# Mutating an antibody Fv against a fimbrial protein

The target is a fimbrial protein from Enterobacterales: QPAIGIQTSLPGYLKALGLGLVNTAGGVSYLLSDSYGTDSRIATGVGISLSDSNGSTMNFVGWGGCAQTQDCLTTADAGWYPILTGASGNGSHSAGYNNYVHHFTATLKKLPNGHPTAGKIDATAYVLVKIQ

The starting Fv, numbered sequentially along each chain: VH: QVQLQQPGAELVKPGASVKLSCKASGYNFTYSKMNWVKQRPGQGLEWIGNIFPYVGKINYNEKFKRKATLTVDTSSSTAYMQLSSLTSDDSAVYYCVRESLINWNTFYWGQGTLVTVSA VL: DIVMTQAAPSVSVTPGESVSISCRSSKSRDSKSLSRHLYWFLQRPGQSPQLLIYRASNRASGVPDRFSGSGSGTAFTLRISRVEAEDVGVYYCLQSLETPYTFGAGTKLELK

In silico complex, binder last:
Amino acid sequence: QPAIGIQTSLPGYLKALGLGLVNTAGGVSYLLSDSYGTDSRIATGVGISLSDSNGSTMNFVGWGGCAQTQDCLTTADAGWYPILTGASGNGSHSAGYNNYVHHFTATLKKLPNGHPTAGKIDATAYVLVKIQ
Amino acid sequence: QVQLQQPGAELVKPGASVKLSCKASGYNFTYSKMNWVKQRPGQGLEWIGNIFPYVGKINYNEKFKRKATLTVDTSSSTAYMQLSSLTSDDSAVYYCVRESLINWNTFYWGQGTLVTVSA
Amino acid sequence: DIVMTQAAPSVSVTPGESVSISCRSSKSRDSKSLSRHLYWFLQRPGQSPQLLIYRASNRASGVPDRFSGSGSGTAFTLRISRVEAEDVGVYYCLQSLETPYTFGAGTKLELK
């Protein structure tokens, strides 16, 4: 089942883990700035929430091994979403190929129990595709 | 390869304090949690607490919250546990235990420090 | 706190035969999976504990395939086949799902 995931940076993952924002499947509820809590120019108490076209909250893929092993499901809890469903092809394609388009919304939100500070948001994420 | 160096033994008097060290090498010190575990002679294992240096978060087992203080020196990759107001109940082997957080949470144990509290 | 119960304080086994050691948690399954945070350790006489099994069923590097872990929910088992003299020691389970982390009381393996 091919799947798409948005993986946090490693620094962002470690901060999220320390703040209790990583679930037991290894999915991350908020993308944090790479220098969160270590660079005074970076806002704290806030993070980026990801949602689908229906407004449903999505998880980011973390850096724990759970998303990479046979004993963890490749699921929404771990930050993985199917490519071949919930999307439509668009018109342009190469011969023998179809396009699948997924729309995501990134929203800056106050973290649970967070106390926002003024500053920049400078966060890194990686788009991953799994093909099985 | 992961290594955790602990002194072999400490002899201390009742009422005193002792600061146990655990020098780490072979991994990124701040990217892992460091746990401390107590084992009294002939008895089982008790988790004292851990510290996650990357965010400075410390968790204590409530049983040990007034007994143990966990710190780190990231420049020397060394974790410390200070035990205060020592009594004979504190005589035990104390292990530092590295807990990896990337790829899979695995645990690597030091050889332990035997603390003996004797008048 | 999650209580980890190893019901047998000791087991005796004839060399070459198999034995199972159980570990049960007080926490029922709710929004979290205990098996992802369940570990087995062996402490041989005079040594520090060593990791055998991580996340309930995965052997640590260098651990022989005669050690296997299984279970889910609140009940877990360590199975040792073809038991050898070097397997003598105390086996502990550990949960790291919630702080405080908690160990079972240990199960001592002895040879007959």

Every structure and binding change described here is a computer prediction, not a measurement.

Variant 1. The starting Fv, our first template, receives VH Y31F and N103L. Tyr31 rests against target Leu10 and Leu14, while Asn103 forms backbone hydrogen bonds with target Trp63 and Gly65. Put simply, the pair is predicted to make the binder stick far less tightly. No reliable pose emerges, so contacts cannot explain the loss.

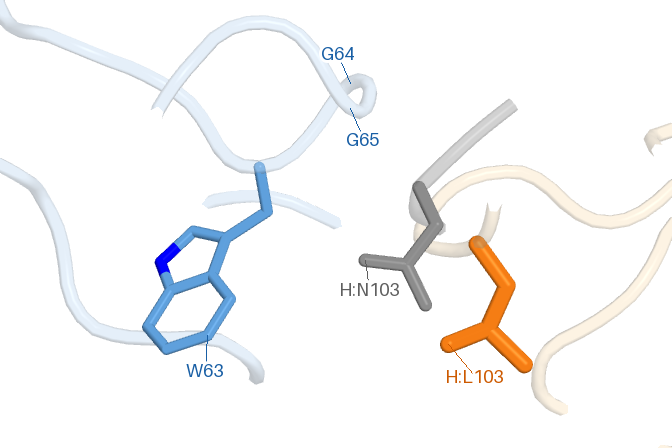
VH N103L beside target Trp63, Gly64 and Gly65, with the old side chain gray, the new one orange and the target blue. The close-ups each come from a single predicted structure, whose polar contacts are dashed; the text follows the consensus of the predictions, so the two can differ.

Variant 2. VH Y54D replaces a ring lying against target Leu14 and Lys15, and VL S31G changes a serine with no stable contact. Once both are in the sequence, predicted affinity is much lower. The complex is uncertain, but a short, charged aspartate probably covers leucine poorly.

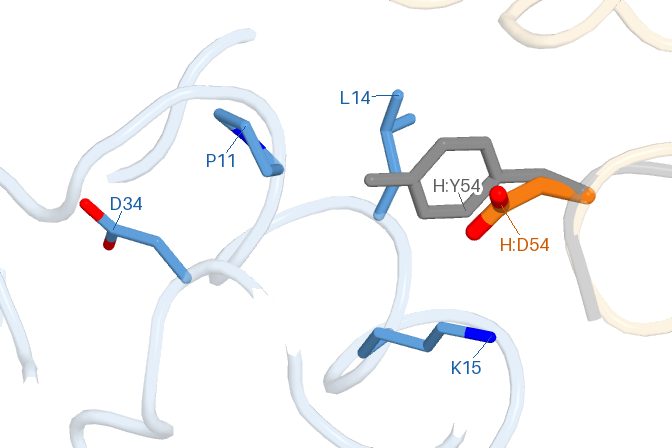
VH Y54D near target Pro11, Leu14 and Lys15.

Variant 3. VH Y31V and Y54L accompany VL K32S and R55Y. The two tyrosines cover target Leu10, Leu14 and Lys15, VL Arg55 forms a salt bridge with target Asp71, and VL Lys32 has no lasting partner. The computed verdict on binding: greatly worsened. Without a dependable pose, we can only suspect the lost rings and charge pair.

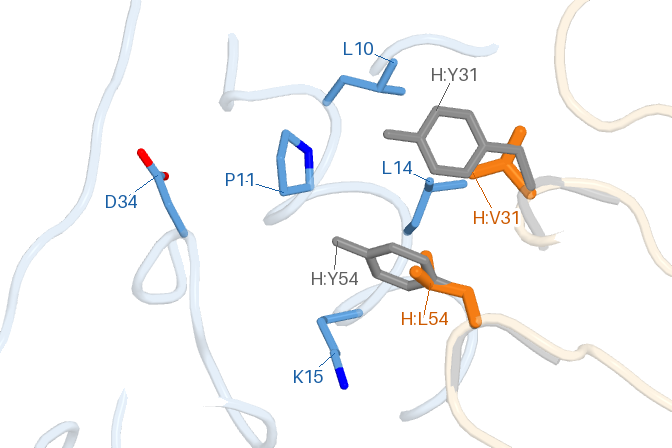
VH Y54L and Y31V overlaid on the template's pose, near target Leu10, Leu14 and Lys15.

Variant 4. VH F52H and W104F join VL D30S and R36Y. Phe52 touches target Leu14 and Gly18, Trp104 covers target Gly65, Cys66 and Thr69, and VL Arg36 meets target Ala25. VL Asp30 makes no consistent contact. Against the target, this variant is predicted to perform far worse than the template. Its placement is unresolved, though shrinking two aromatic contacts may contribute.

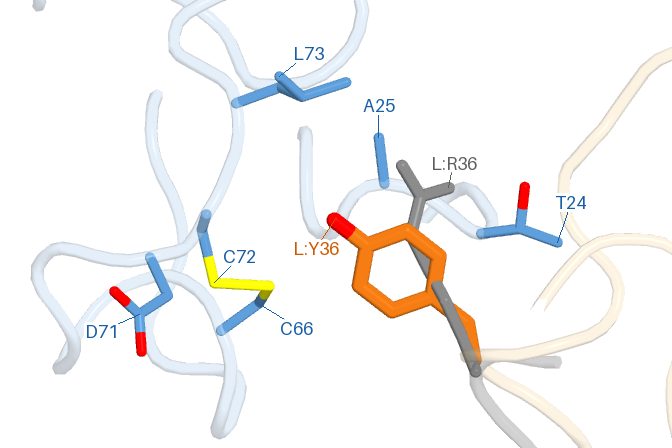
VL R36Y near target Thr24, Ala25 and Asp71.

Variant 5. VH Y54K and W104K replace the ring on target Leu14 and Lys15 and the ring on target Gly65, Cys66 and Thr69. Under these mutations, modelled affinity goes down sharply. No trustworthy pose results; flexible, charged lysines are probably poor substitutes for broad, flat surfaces.

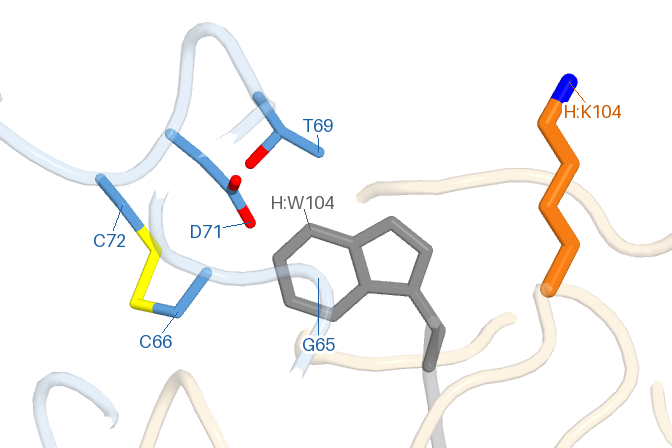
VH W104K overlaid on the template's pose, near target Gly65, Cys66 and Thr69.

Variant 6. VH Y54R alters the contact with target Leu14 and Lys15, and VH I102L reshapes the side chain touching target Leu10. In short, the binder is expected to hold much less tightly. The geometry is unclear, but arginine may be unwelcome beside the target's lysine, and leucine branches differently from isoleucine.

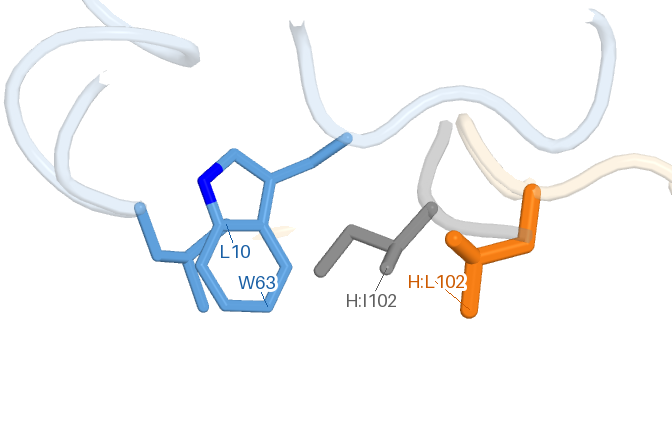
VH I102L overlaid on the template's pose, near target Leu10 and Trp63.

Variant 7. VH N103Y changes the residue whose backbone bonds to target Trp63 and Gly65, and VL H37N changes one that grazes target Thr24. With both in place, predicted affinity is higher. VH Tyr103 loses the Gly65 bond but keeps the Trp63 bond and leans against that tryptophan. VL Asn37 still only grazes the target, while VL Arg36 gains packing and a hydrogen bond with target Thr24, and VL Arg55 reaches target Cys66. These additions may explain the gain, and both mutations enter the template.

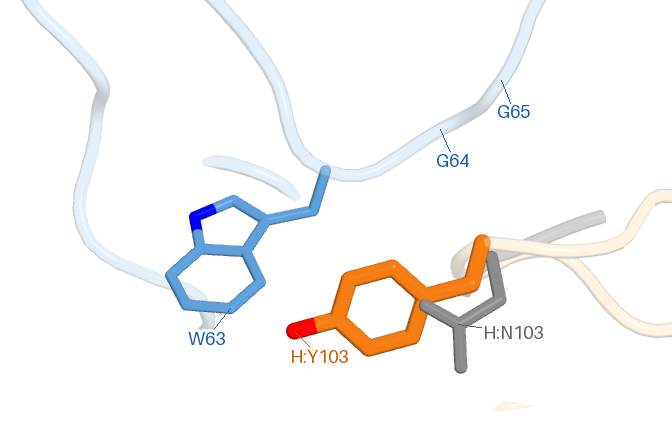
VH N103Y beside target Trp63, Gly64 and Gly65.

Variant 8. VH F52L replaces a ring now spanning target Leu14, Leu17 and Gly18, and VL S33A removes a hydroxyl from a residue hydrogen-bonded to target Thr24. The predicted verdict: binding is much worsened. VH Leu52 reaches only target Leu14, and both VL Ala33 and Arg36 lack the former bonds to target Thr24. Loosening two patches together is a plausible cause.

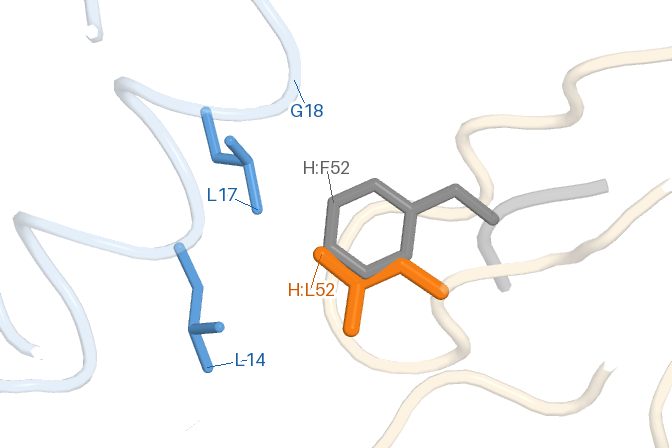
VH F52L beside target Leu14, Leu17 and Gly18.

Variant 9. VH L101V shortens the side chain on target Leu17, and VL N37H restores histidine where asparagine skims target Thr24. In the prediction, this variant performs about on par with the template, which is kept. VH Val101 still meets Leu17, and VL His37 bonds to the Thr24 backbone. Losses elsewhere, including the VL Arg36 bond to that threonine, may cancel the gains.

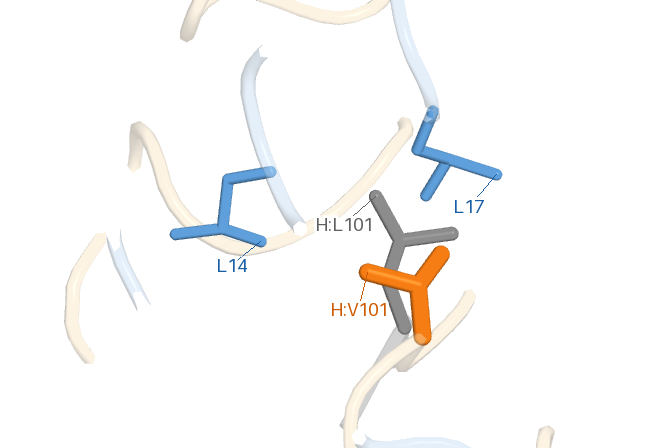
VH L101V beside target Leu14 and Leu17.

Variant 10. VH Y54R is now paired with VH N105S. Tyr54 lies on target Leu14 and Lys15, whereas VH Asn105 only brushes target Gly65. Under this pair, computed affinity falls steeply, and no pose is credible. Two similar results with different partners cast suspicion on Y54R without isolating it.

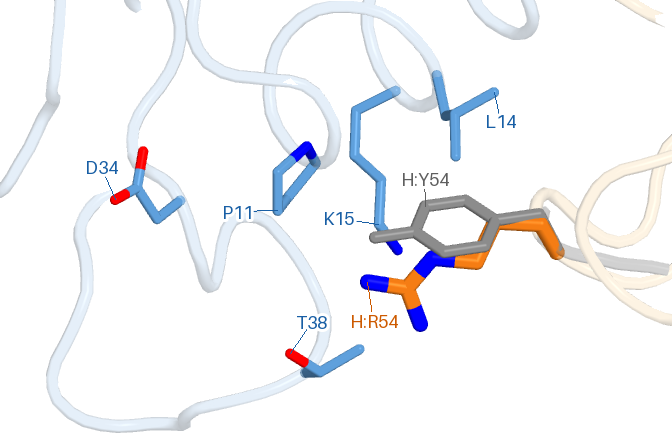
VH Y54R overlaid on the template's pose, near target Pro11, Leu14 and Lys15.

Variant 11. VH L101V and Y103G trim the leucine on target Leu17 and remove the ring on target Trp63. Put simply, they are predicted to make the binder stick more tightly, and both join the template. VH Val101 keeps its contact, VH Gly103 makes backbone bonds to both target Trp63 and Gly65, and VH Trp104 regains target Cys66. Glycine's flexibility may help the backbones align, although valine could share the credit.

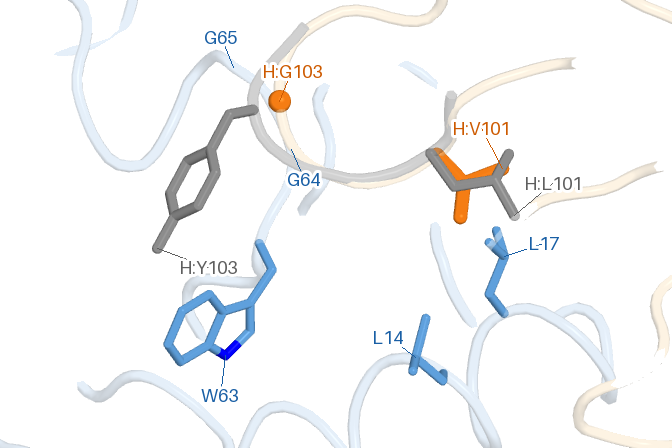
VH Y103G and L101V near target Leu17, Trp63 and Gly65.

Variant 12. VH V101F enlarges the residue on target Leu17, while VH W104Y shrinks the ring over target Gly65, Cys66 and Thr69. Once they are introduced, expected affinity is far lower. With no settled pose, crowding at the first site and lost coverage at the second remain guesses.

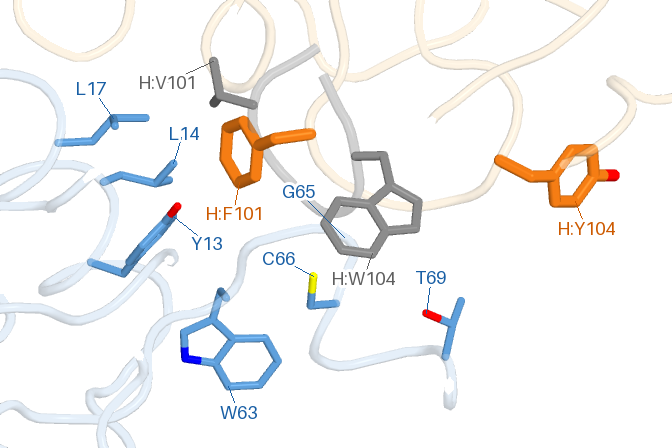
VH V101F and W104Y near target Leu17, Gly65, Cys66 and Thr69.

Variant 13. VH Y31E and F52L come with VL N37H and L97S. Tyr31 touches target Leu10 and Leu14, Phe52 spans target Leu14, Leu17 and Gly18, and both VL residues graze target Thr24. The modelled verdict on binding: improved, so all four are carried forward. VH Glu31 keeps target Leu14, VH Leu52 rests on target Leu17, and VL His37 bonds to the backbone of target Thr24, which VL Ser97 skims and VL Arg36 releases. VH Lys33, Tyr54 and Lys57 gain contacts with target Leu17, Pro11 and Gly18, respectively. Smaller residues may let their neighbors settle against the helix. F52L also appears in variant 8, so its value may depend on context.

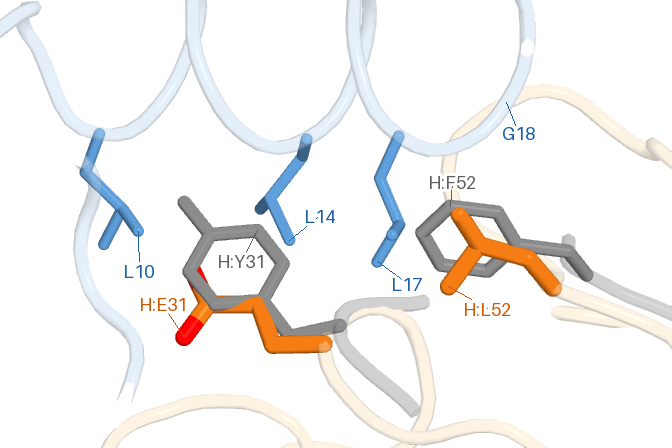
VH F52L and Y31E near target Leu10, Leu14, Leu17 and Gly18.

Variant 14. VH V101K, G103Q and W104N accompany VL R36V. Val101 meets target Leu17, Gly103 pairs with the target backbone, and Arg36 touches target Ala25. VH Trp104 now covers target Gly65, Cys66, Thr69 and Cys72 and hydrogen-bonds to the threonine. This variant is predicted to perform far worse than the template. Its pose is indeterminate, but polar replacements probably sacrifice nonpolar packing.

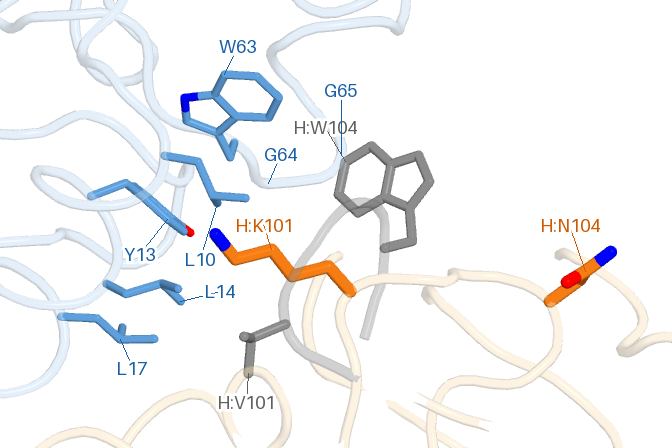
VH W104N and V101K overlaid on the template's pose, near target Leu17, Trp63 and Gly65.

Variant 15. VH Y54W and W104Q join VL R55V and S97E. They alter, in order, the ring on target Pro11, Leu14 and Lys15, the ring around target Cys66, the salt bridge to target Asp71 and a glancing contact with target Thr24. Under these mutations, predicted affinity drops greatly. No convincing complex forms, perhaps because three anchors change together.

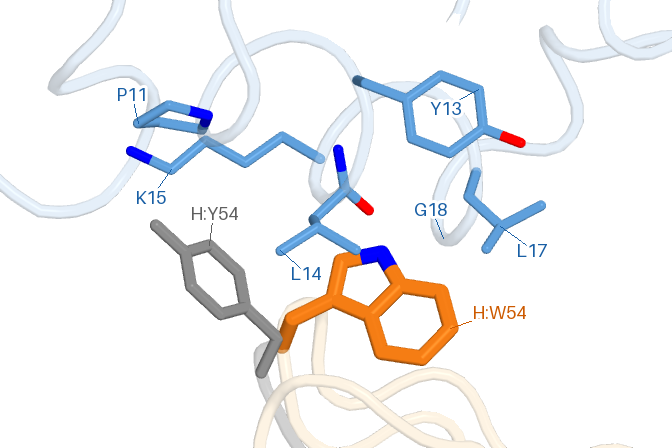
VH Y54W overlaid on the template's pose, near target Pro11, Leu14 and Lys15.

Variant 16. VH S100N, G103N, W104R and N105P all fall in CDR-H3. Ser100 and Asn105 have no stable contacts, Gly103 bonds to target Trp63 and Gly65, and VH Trp104 covers the patch around target Cys66. With all four in the sequence, computed affinity is lower. VH Asn100, Arg104 and Pro105 make no lasting contact, and VH Asn103 keeps only the Trp63 bond. A new backbone hydrogen bond from VH Val101 to target Tyr13 apparently cannot compensate.

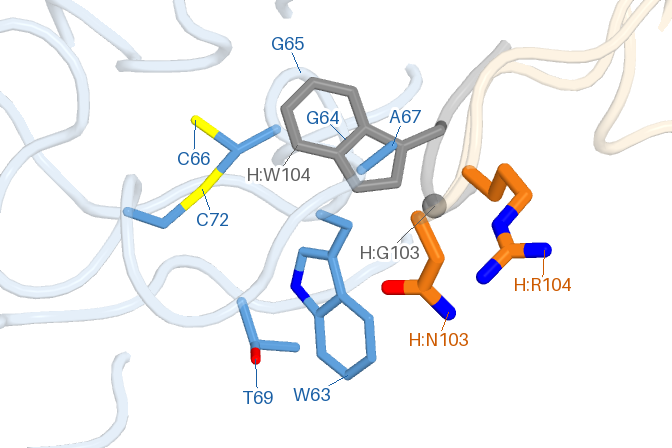
VH G103N and W104R near target Trp63, Gly65, Cys66 and Thr69.

The best design is variant 13, predicted to bind far better than the start. It carries VH Y31E, F52L, L101V and N103G with VL L97S, while VL position 37 is back to histidine.

Its sequence: VH: QVQLQQPGAELVKPGASVKLSCKASGYNFTESKMNWVKQRPGQGLEWIGNILPYVGKINYNEKFKRKATLTVDTSSSTAYMQLSSLTSDDSAVYYCVRESVIGWNTFYWGQGTLVTVSA VL: DIVMTQAAPSVSVTPGESVSISCRSSKSRDSKSLSRHLYWFLQRPGQSPQLLIYRASNRASGVPDRFSGSGSGTAFTLRISRVEAEDVGVYYCLQSSETPYTFGAGTKLELK

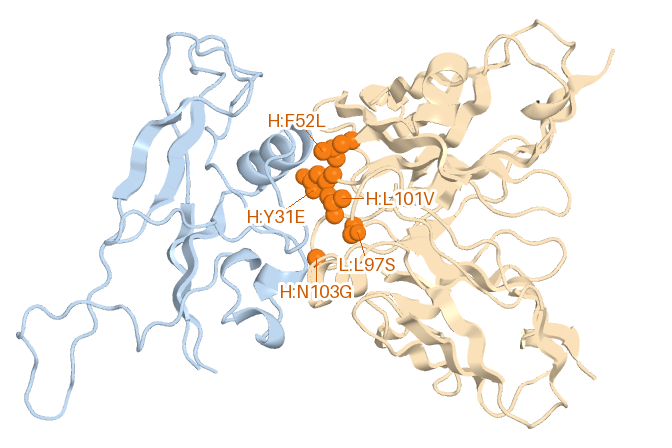
The final complex, with the target pale blue, the binder pale orange and side chains that differ from the start as orange spheres.

For this target, the predictions favor two aromatic anchors: VH Tyr54 on the target's helical Pro11, Leu14 and Lys15, and VH Trp104 over target Gly65, Cys66, Thr69 and Cys72. Every variant replacing either fares worse, even with another ring, though always alongside other mutations. Modest aliphatic side chains suit the target's leucines, with VH Leu52 and Val101 on Leu17 and VH Ile102 on Leu10. VH position 103 needs to present its backbone to target Trp63 and preferably Gly65, as glycine does. On the polar side, the favored design keeps VL Ser33 and His37 hydrogen-bonded to target Thr24 and VL Arg55 paired with target Asp71. The predictions leave room for smaller residues at VH 31 and 52 and VL 97 when changed together, but discourage charge at the aromatic anchors and, more tentatively, bulk at VH 101 or loss of the salt bridge.